Designing a nanobody against a YhbY family RNA-binding protein

The target, a YhbY family RNA-binding protein from Pseudomonadota: MIELTIDQRKALRAEAHHLNPVASIGQNGLTPAVLKEIDGALKAHALIKVKLQGIEREVRPAMFAEICTALACAQVQHIGNILILWREKPEVEKPVAAKPTNRRTAKPKTKKQAAAALEHRRKSTR

The starting binder, a nanobody (VHH): QVQLVESGGGLVQAEGSLRLSCLVSGDIDGILTMGWYRQAPGKQREFVARIDFADNIEYADSVRGRFTISKDNSKKTLYLQMGSLQPEDTAVYYCRLLKNRSYWGQGTQVTVSS

The site combines two target loops, Gln27 to Thr31 and Gly54 to Glu56, with a helical surface that includes Glu58 to Ala70. Target Leu30, Val59, Ala62 and Met63 offer nonpolar surface, while Glu56, Glu58 and Glu66 carry negative charge. The nanobody meets the site with all three binding loops: CDR1 (around position 32), CDR2 (around 53) and CDR3 (around 100).

Residues are numbered sequentially along each chain, not by an antibody scheme. All structures and binding effects described here are computed, not measured. Each trial mutates the current lead, the best design so far, which is initially the starting binder.

1. Binder Gly30 to His changes a CDR1 residue that grazes the target loop from Asn28 to Thr31. Were the binder to take on this mutation, the predicted result would be a large loss of binding, so it is not kept. The variant has no reliable modelled position on the target. Possibly there is no room for a bulky side chain so near the loop.

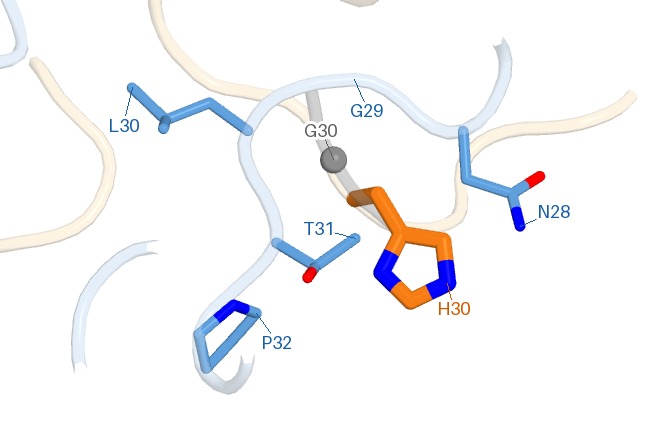
Gly30 to His beside target Asn28 to Pro32, with the old residue in gray, the new side chain in orange and target residues in blue. Here and below, any dashes link polar atoms that lie close in one sampled model; a bond that most other predictions lack is treated as absent in the text.

2. Binder Leu32 to Ala shortens a side chain that rests against target Leu30, Ala62, Met63 and Glu66. There is reason to expect weaker binding, and the current lead stays. Ala32 keeps no steady contact, although binder Thr33 gains a hydrogen bond to target Glu66. That bond apparently cannot replace the leucine's nonpolar packing.

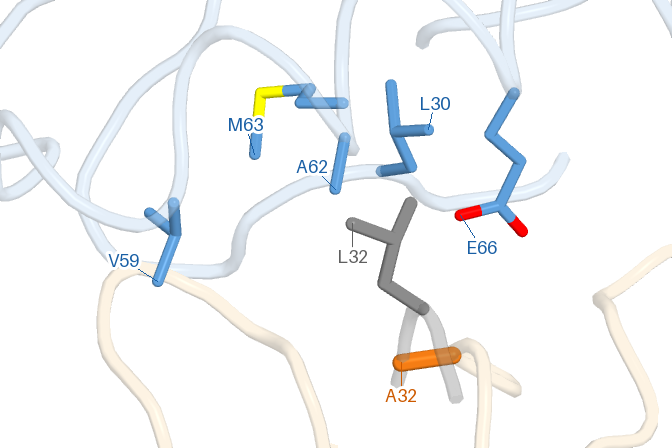
Leu32 to Ala, with target Leu30, Val59, Ala62, Met63 and Glu66.

3. Binder Lys99 to Leu replaces a CDR3 residue lying against target Asn28. The variant is predicted to bind more loosely than the current lead and is dropped. Leu99 only brushes target Asn28, Val59 and Met63, while binder Thr33 again bonds to target Glu66. The shorter, branched chain probably fits against Asn28 less well than lysine.

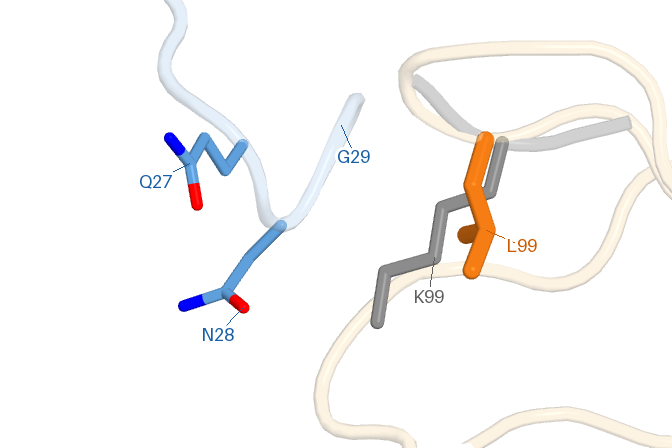
Lys99 to Leu, with target Gln27, Asn28 and Gly29.

4. Binder Asp27 to Glu and Gly30 to Arg come together. Asp27 lightly touches target Asn28, and Gly30 skims the loop from Asn28 to Thr31. Against the current lead, computed binding is judged far worse, and neither mutation is kept. No dependable binding geometry emerges. Crowding at position 30 would agree with trial 1, but the two effects cannot be separated.

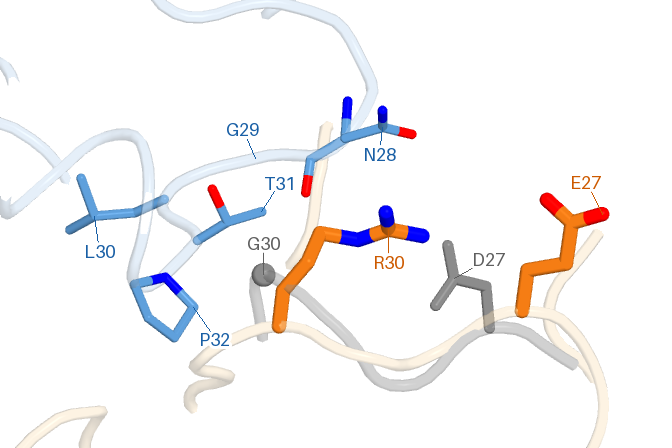
Gly30 to Arg and Asp27 to Glu, laid onto the earlier design's pose beside target Asn28 to Pro32.

5. Binder Leu32 to Arg puts a charge where leucine meets target Leu30, Ala62, Met63 and Glu66. In prediction it underperforms the current lead, which stays. Arg32 hydrogen bonds to the backbone of target Asn28 and Leu30, and binder Thr33 to target Glu66, while binder Asp52 no longer sits near that like charge. However, binder Arg101 loses its salt bridge to target Glu56, and binder Ser102 its hydrogen bond to target Glu58. The binder seems to shift, giving up more than it gains.

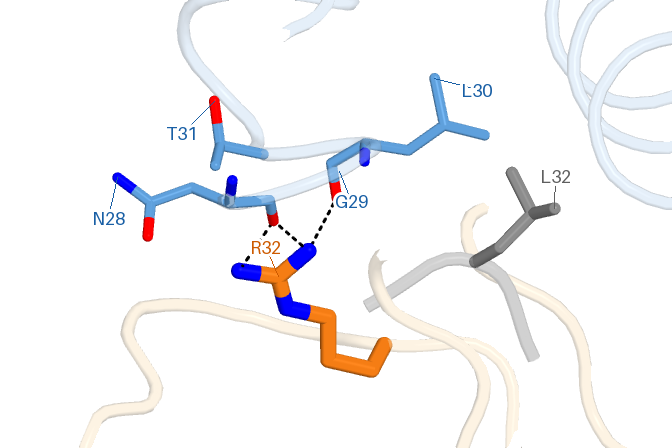
Leu32 to Arg, with the old binder laid onto the new pose beside target Asn28 to Thr31.

6. Binder Asp27 to Arg is paired with Arg101 to His. Asp27 grazes target Asn28, and Arg101 both packs against target Glu56 and forms a salt bridge with it. Were the binder to take on both, predicted binding would be about unchanged, so the current lead stays. Arg27 hydrogen bonds to Asn28, and His101 keeps the packing without the salt bridge. Binder Ser102 trades its bond to target Glu58 for a backbone hydrogen bond with Glu56. Gains and losses may cancel.

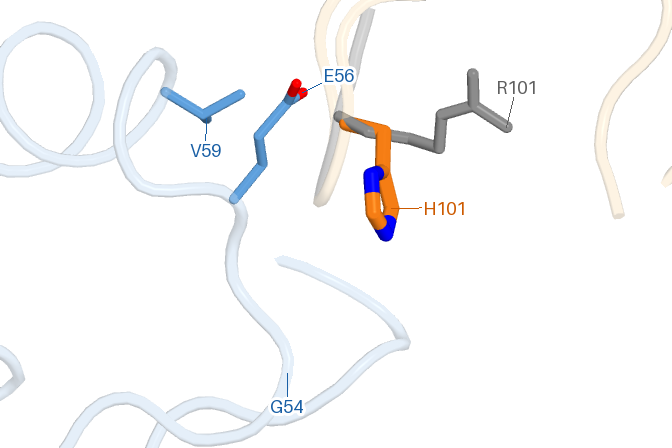
Arg101 to His, with target Gly54, Glu56 and Val59.

7. Binder Arg101 to Glu reverses the charge that pairs with target Glu56. Binding is expected to be much weaker, and the mutation is discarded. The variant cannot be placed on the target with confidence. The likely cause is that an attraction between opposite charges becomes a repulsion between two carboxylates.

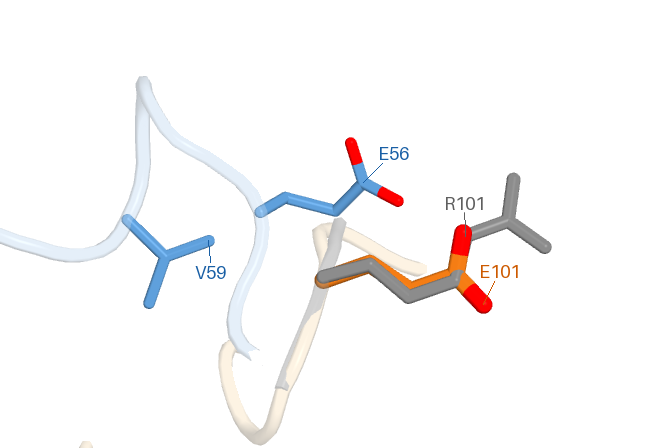
Arg101 to Glu, with target Glu56 and Val59.

8. Binder Lys99 to Gln and Arg101 to His alter the partners of target Asn28 and Glu56, respectively. The modelled binder is likely looser than the current lead, which stays. Its placement is too uncertain to yield contacts. Removing two positive charges near an acidic site plausibly hurts, though neither mutation can be blamed alone.

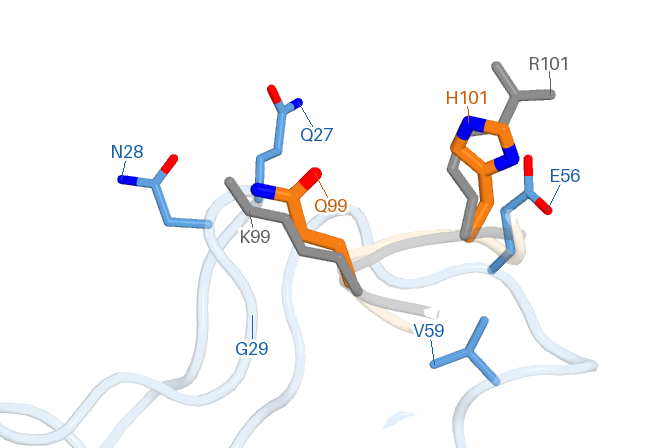
Lys99 to Gln and Arg101 to His, with target Gln27, Asn28, Gly29, Glu56 and Val59.

9. Binder Phe53 to Leu removes a CDR2 aromatic ring that lies against target Glu66 and Ala70. Computed binding is judged better, and this variant becomes the current lead. Leu53 packs against target Leu30 instead. A smaller aliphatic chain may settle more easily than a rigid ring between the target's loop and helix.

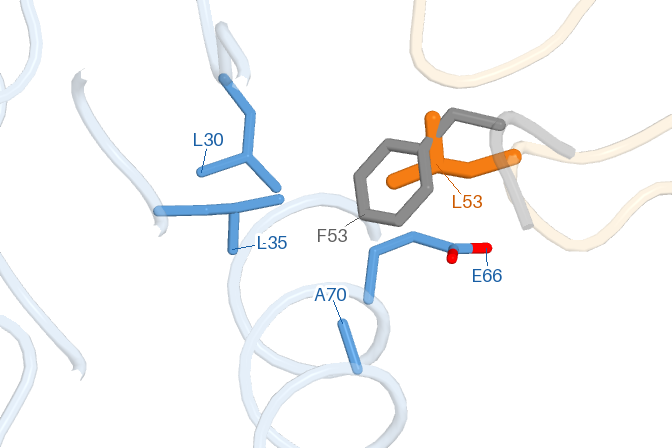
Phe53 to Leu, with target Leu30, Leu35, Glu66 and Ala70.

10. Binder Thr33 to Ser and Ala54 to Arg change two residues without steady target contacts. The pair is predicted to outperform the current lead, and both are carried forward. Ser33 still makes no lasting contact, but Arg54 forms a salt bridge with target Glu66 and lies along Thr69 and Ala70. Binder Leu32 regains packing against target Ala62, and binder Asp52 is no longer close to Glu66. The contacts suggest better charge matching around Glu66, although neither mutation is tested alone.

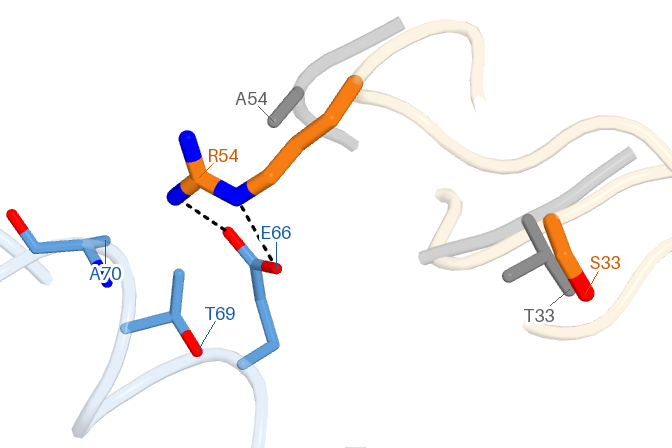
Ala54 to Arg and Thr33 to Ser, with target Glu66, Thr69 and Ala70.

11. Binder Leu32 to Glu comes with Lys99 to His. The leucine covers target Leu30, Ala62, Met63 and Glu66, and the lysine meets target Asn28. Were the binder to adopt both, the predicted loss of binding would be large, so neither is kept. No trustworthy pose results. A carboxylate on nonpolar surface beside Glu66 is probably costly, and losing Lys99 may add to the cost.

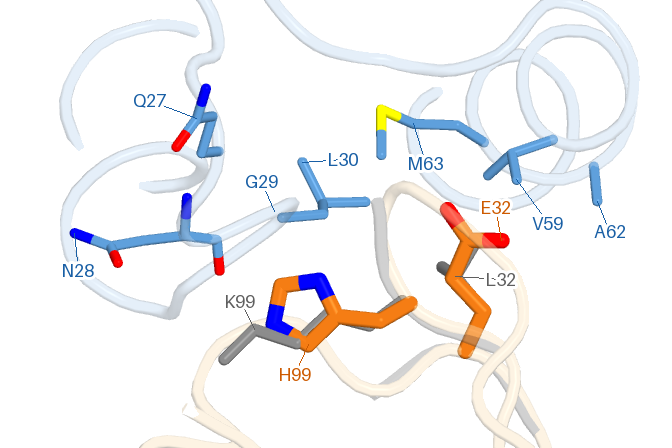
Leu32 to Glu and Lys99 to His, laid onto the earlier design's pose near target Asn28, Leu30, Ala62 and Met63.

12. Binder Leu32 to Lys and Arg101 to Lys change the residue on the target's Leu30 and Met63 patch and the salt bridge partner of target Glu56. There is reason to expect far weaker binding, and the current lead stays. The variant's position on the target is unresolved. Since position 101 keeps its charge, suspicion falls on the charge at 32, as in trial 5, but this trial does not isolate it.

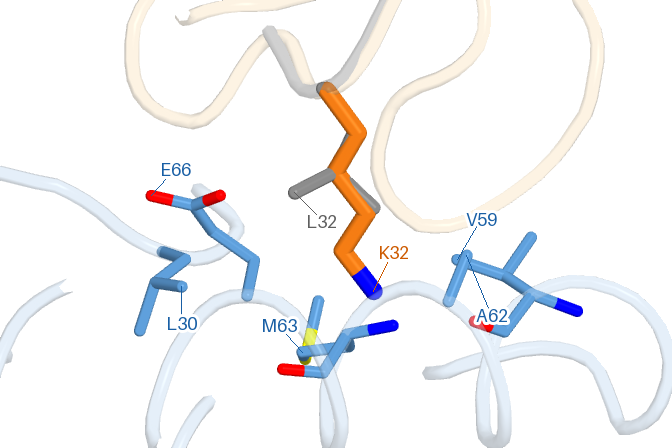
Leu32 to Lys, laid onto the earlier design's pose near target Leu30, Val59, Ala62, Met63 and Glu66.

13. Binder Asn100 to Asp changes a residue that packs against target Gln27, hydrogen bonds to the Gly54 backbone and pairs backbone to backbone with Glu56. The variant is predicted to be looser than the current lead and is dropped. Asp100 keeps the other contacts but loses the Gly54 bond, probably because aspartate lacks the amide hydrogen donor. Binder Gly30 gains a backbone bond with target Leu30, while binder Asp52 again approaches the like charge of target Glu66.

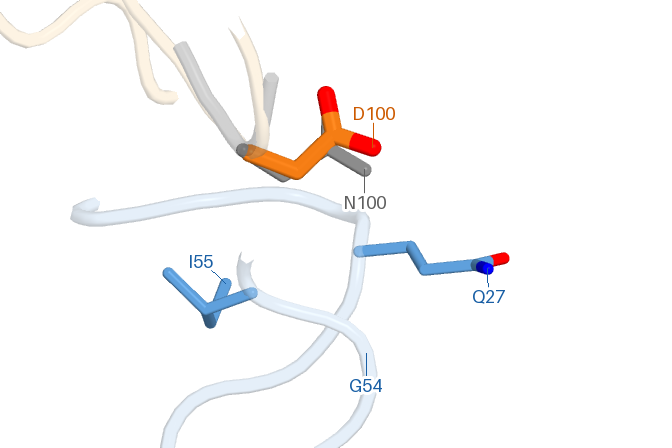
Asn100 to Asp, with target Gln27, Gly54 and Ile55.

14. Binder Leu32 to Ala is tried on the current lead, where leucine still contacts target Leu30, Ala62, Met63 and Glu66. Computed binding is judged far worse, so leucine stays. Ala32 reaches only Leu30 and Glu66. Binder Leu53 loses its packing against Glu66, its partner in this lead, and binder Arg54 loses both its salt bridge and its contact with target Thr69. A new backbone bond between binder Gly30 and target Leu30 does not compensate. Leu32 appears to help hold CDR2 in position.

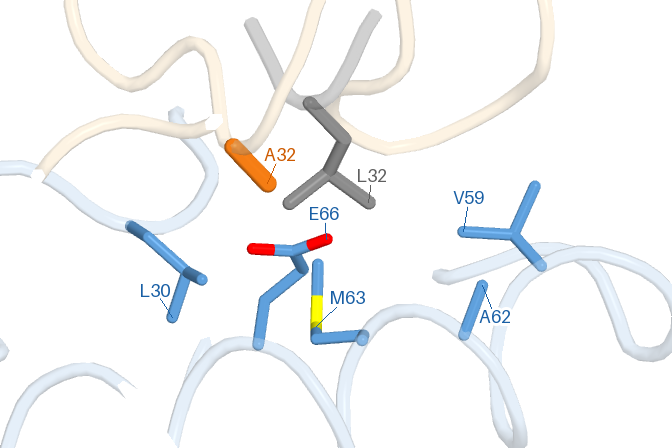
Leu32 to Ala, with target Leu30, Val59, Ala62, Met63 and Glu66.

15. Binder Leu53 to Tyr replaces the side chain resting against target Glu66. In prediction it underperforms the current lead and is not kept. Tyr53 touches target Leu35 as well as Glu66, so the contacts alone do not explain the result. Together with trial 9, it suggests that aromatic rings suit this position less well.

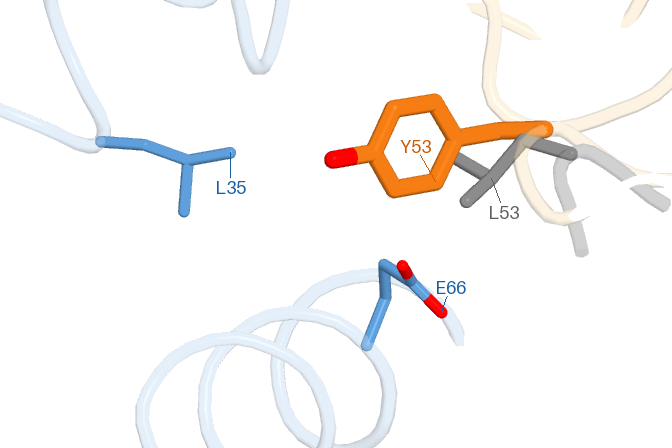
Leu53 to Tyr, with target Leu35 and Glu66.

16. Binder Ser102 to Gln lengthens the residue that hydrogen bonds to target Glu58. Were the binder to take this on, the expected result would be a loss of binding, so serine stays. Gln102 makes a backbone hydrogen bond with target Glu56 instead. The short hydroxyl side chain probably sits at a better distance from Glu58.

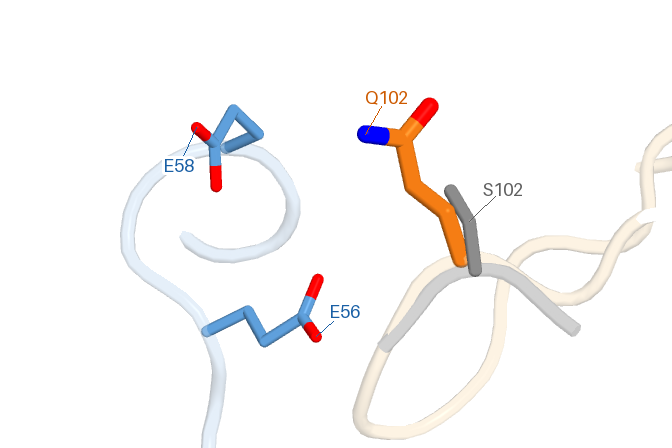
Ser102 to Gln, with target Glu56 and Glu58.

17. Binder Leu53 to Arg puts a positive charge where leucine lies against target Glu66. There is reason to expect stronger binding, and the variant becomes the current lead. Arg53 keeps that packing, adds a salt bridge with Glu66 and hydrogen bonds to the backbone of target Leu30. Its flexible stem likely does the leucine's work while its charged tip links the target's helix and loop.

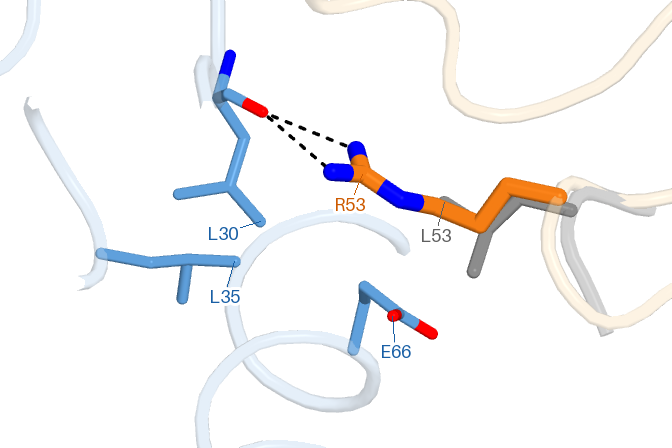
Leu53 to Arg, with target Leu30, Leu35 and Glu66.

The best design overall is that of trial 17: QVQLVESGGGLVQAEGSLRLSCLVSGDIDGILSMGWYRQAPGKQREFVARIDRRDNIEYADSVRGRFTISKDNSKKTLYLQMGSLQPEDTAVYYCRLLKNRSYWGQGTQVTVSS

It differs from the start by Thr33 to Ser, Phe53 to Arg (by way of Leu) and Ala54 to Arg. Its predicted binding is far better than the starting binder's, and its interface is modelled with moderate confidence.

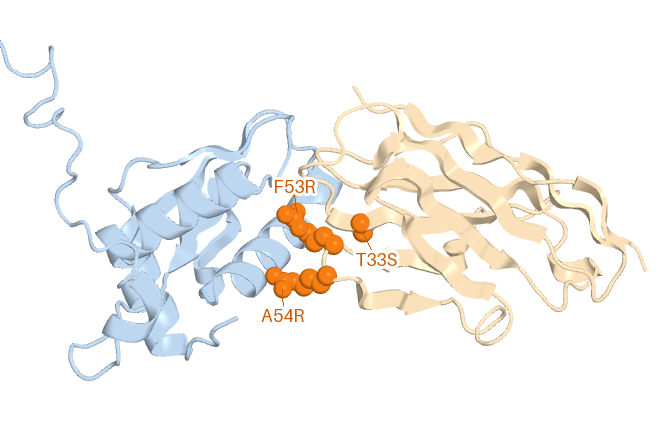
The whole final complex, with the target in pale blue, the binder in pale orange and the side chains that differ from the start as orange spheres.

For this target, the predictions favor a nonpolar anchor flanked by positive charges. The anchor is binder Leu32, which covers target Leu30, Ala62 and Met63 and reaches Glu66. In CDR2, they favor arginines at binder positions 53 and 54, both paired with target Glu66, although Arg54 is only ever tested alongside Ser33.

In CDR3, they favor the starting residues: binder Lys99 against target Asn28, the Asn100 amide bonded to the target's Gly54 backbone, Arg101 paired with target Glu56, and the small Ser102 hydroxyl bonded to target Glu58. Histidine at 101 is tolerated in combination with binder Arg27. Binder Leu98 rests on target Val59 but is never varied.

On the binder, the predictions argue against shrinking or charging position 32, adding bulk at Gly30, placing an aromatic ring at 53, and putting acidic residues at 100 or 101, near the target's Glu56.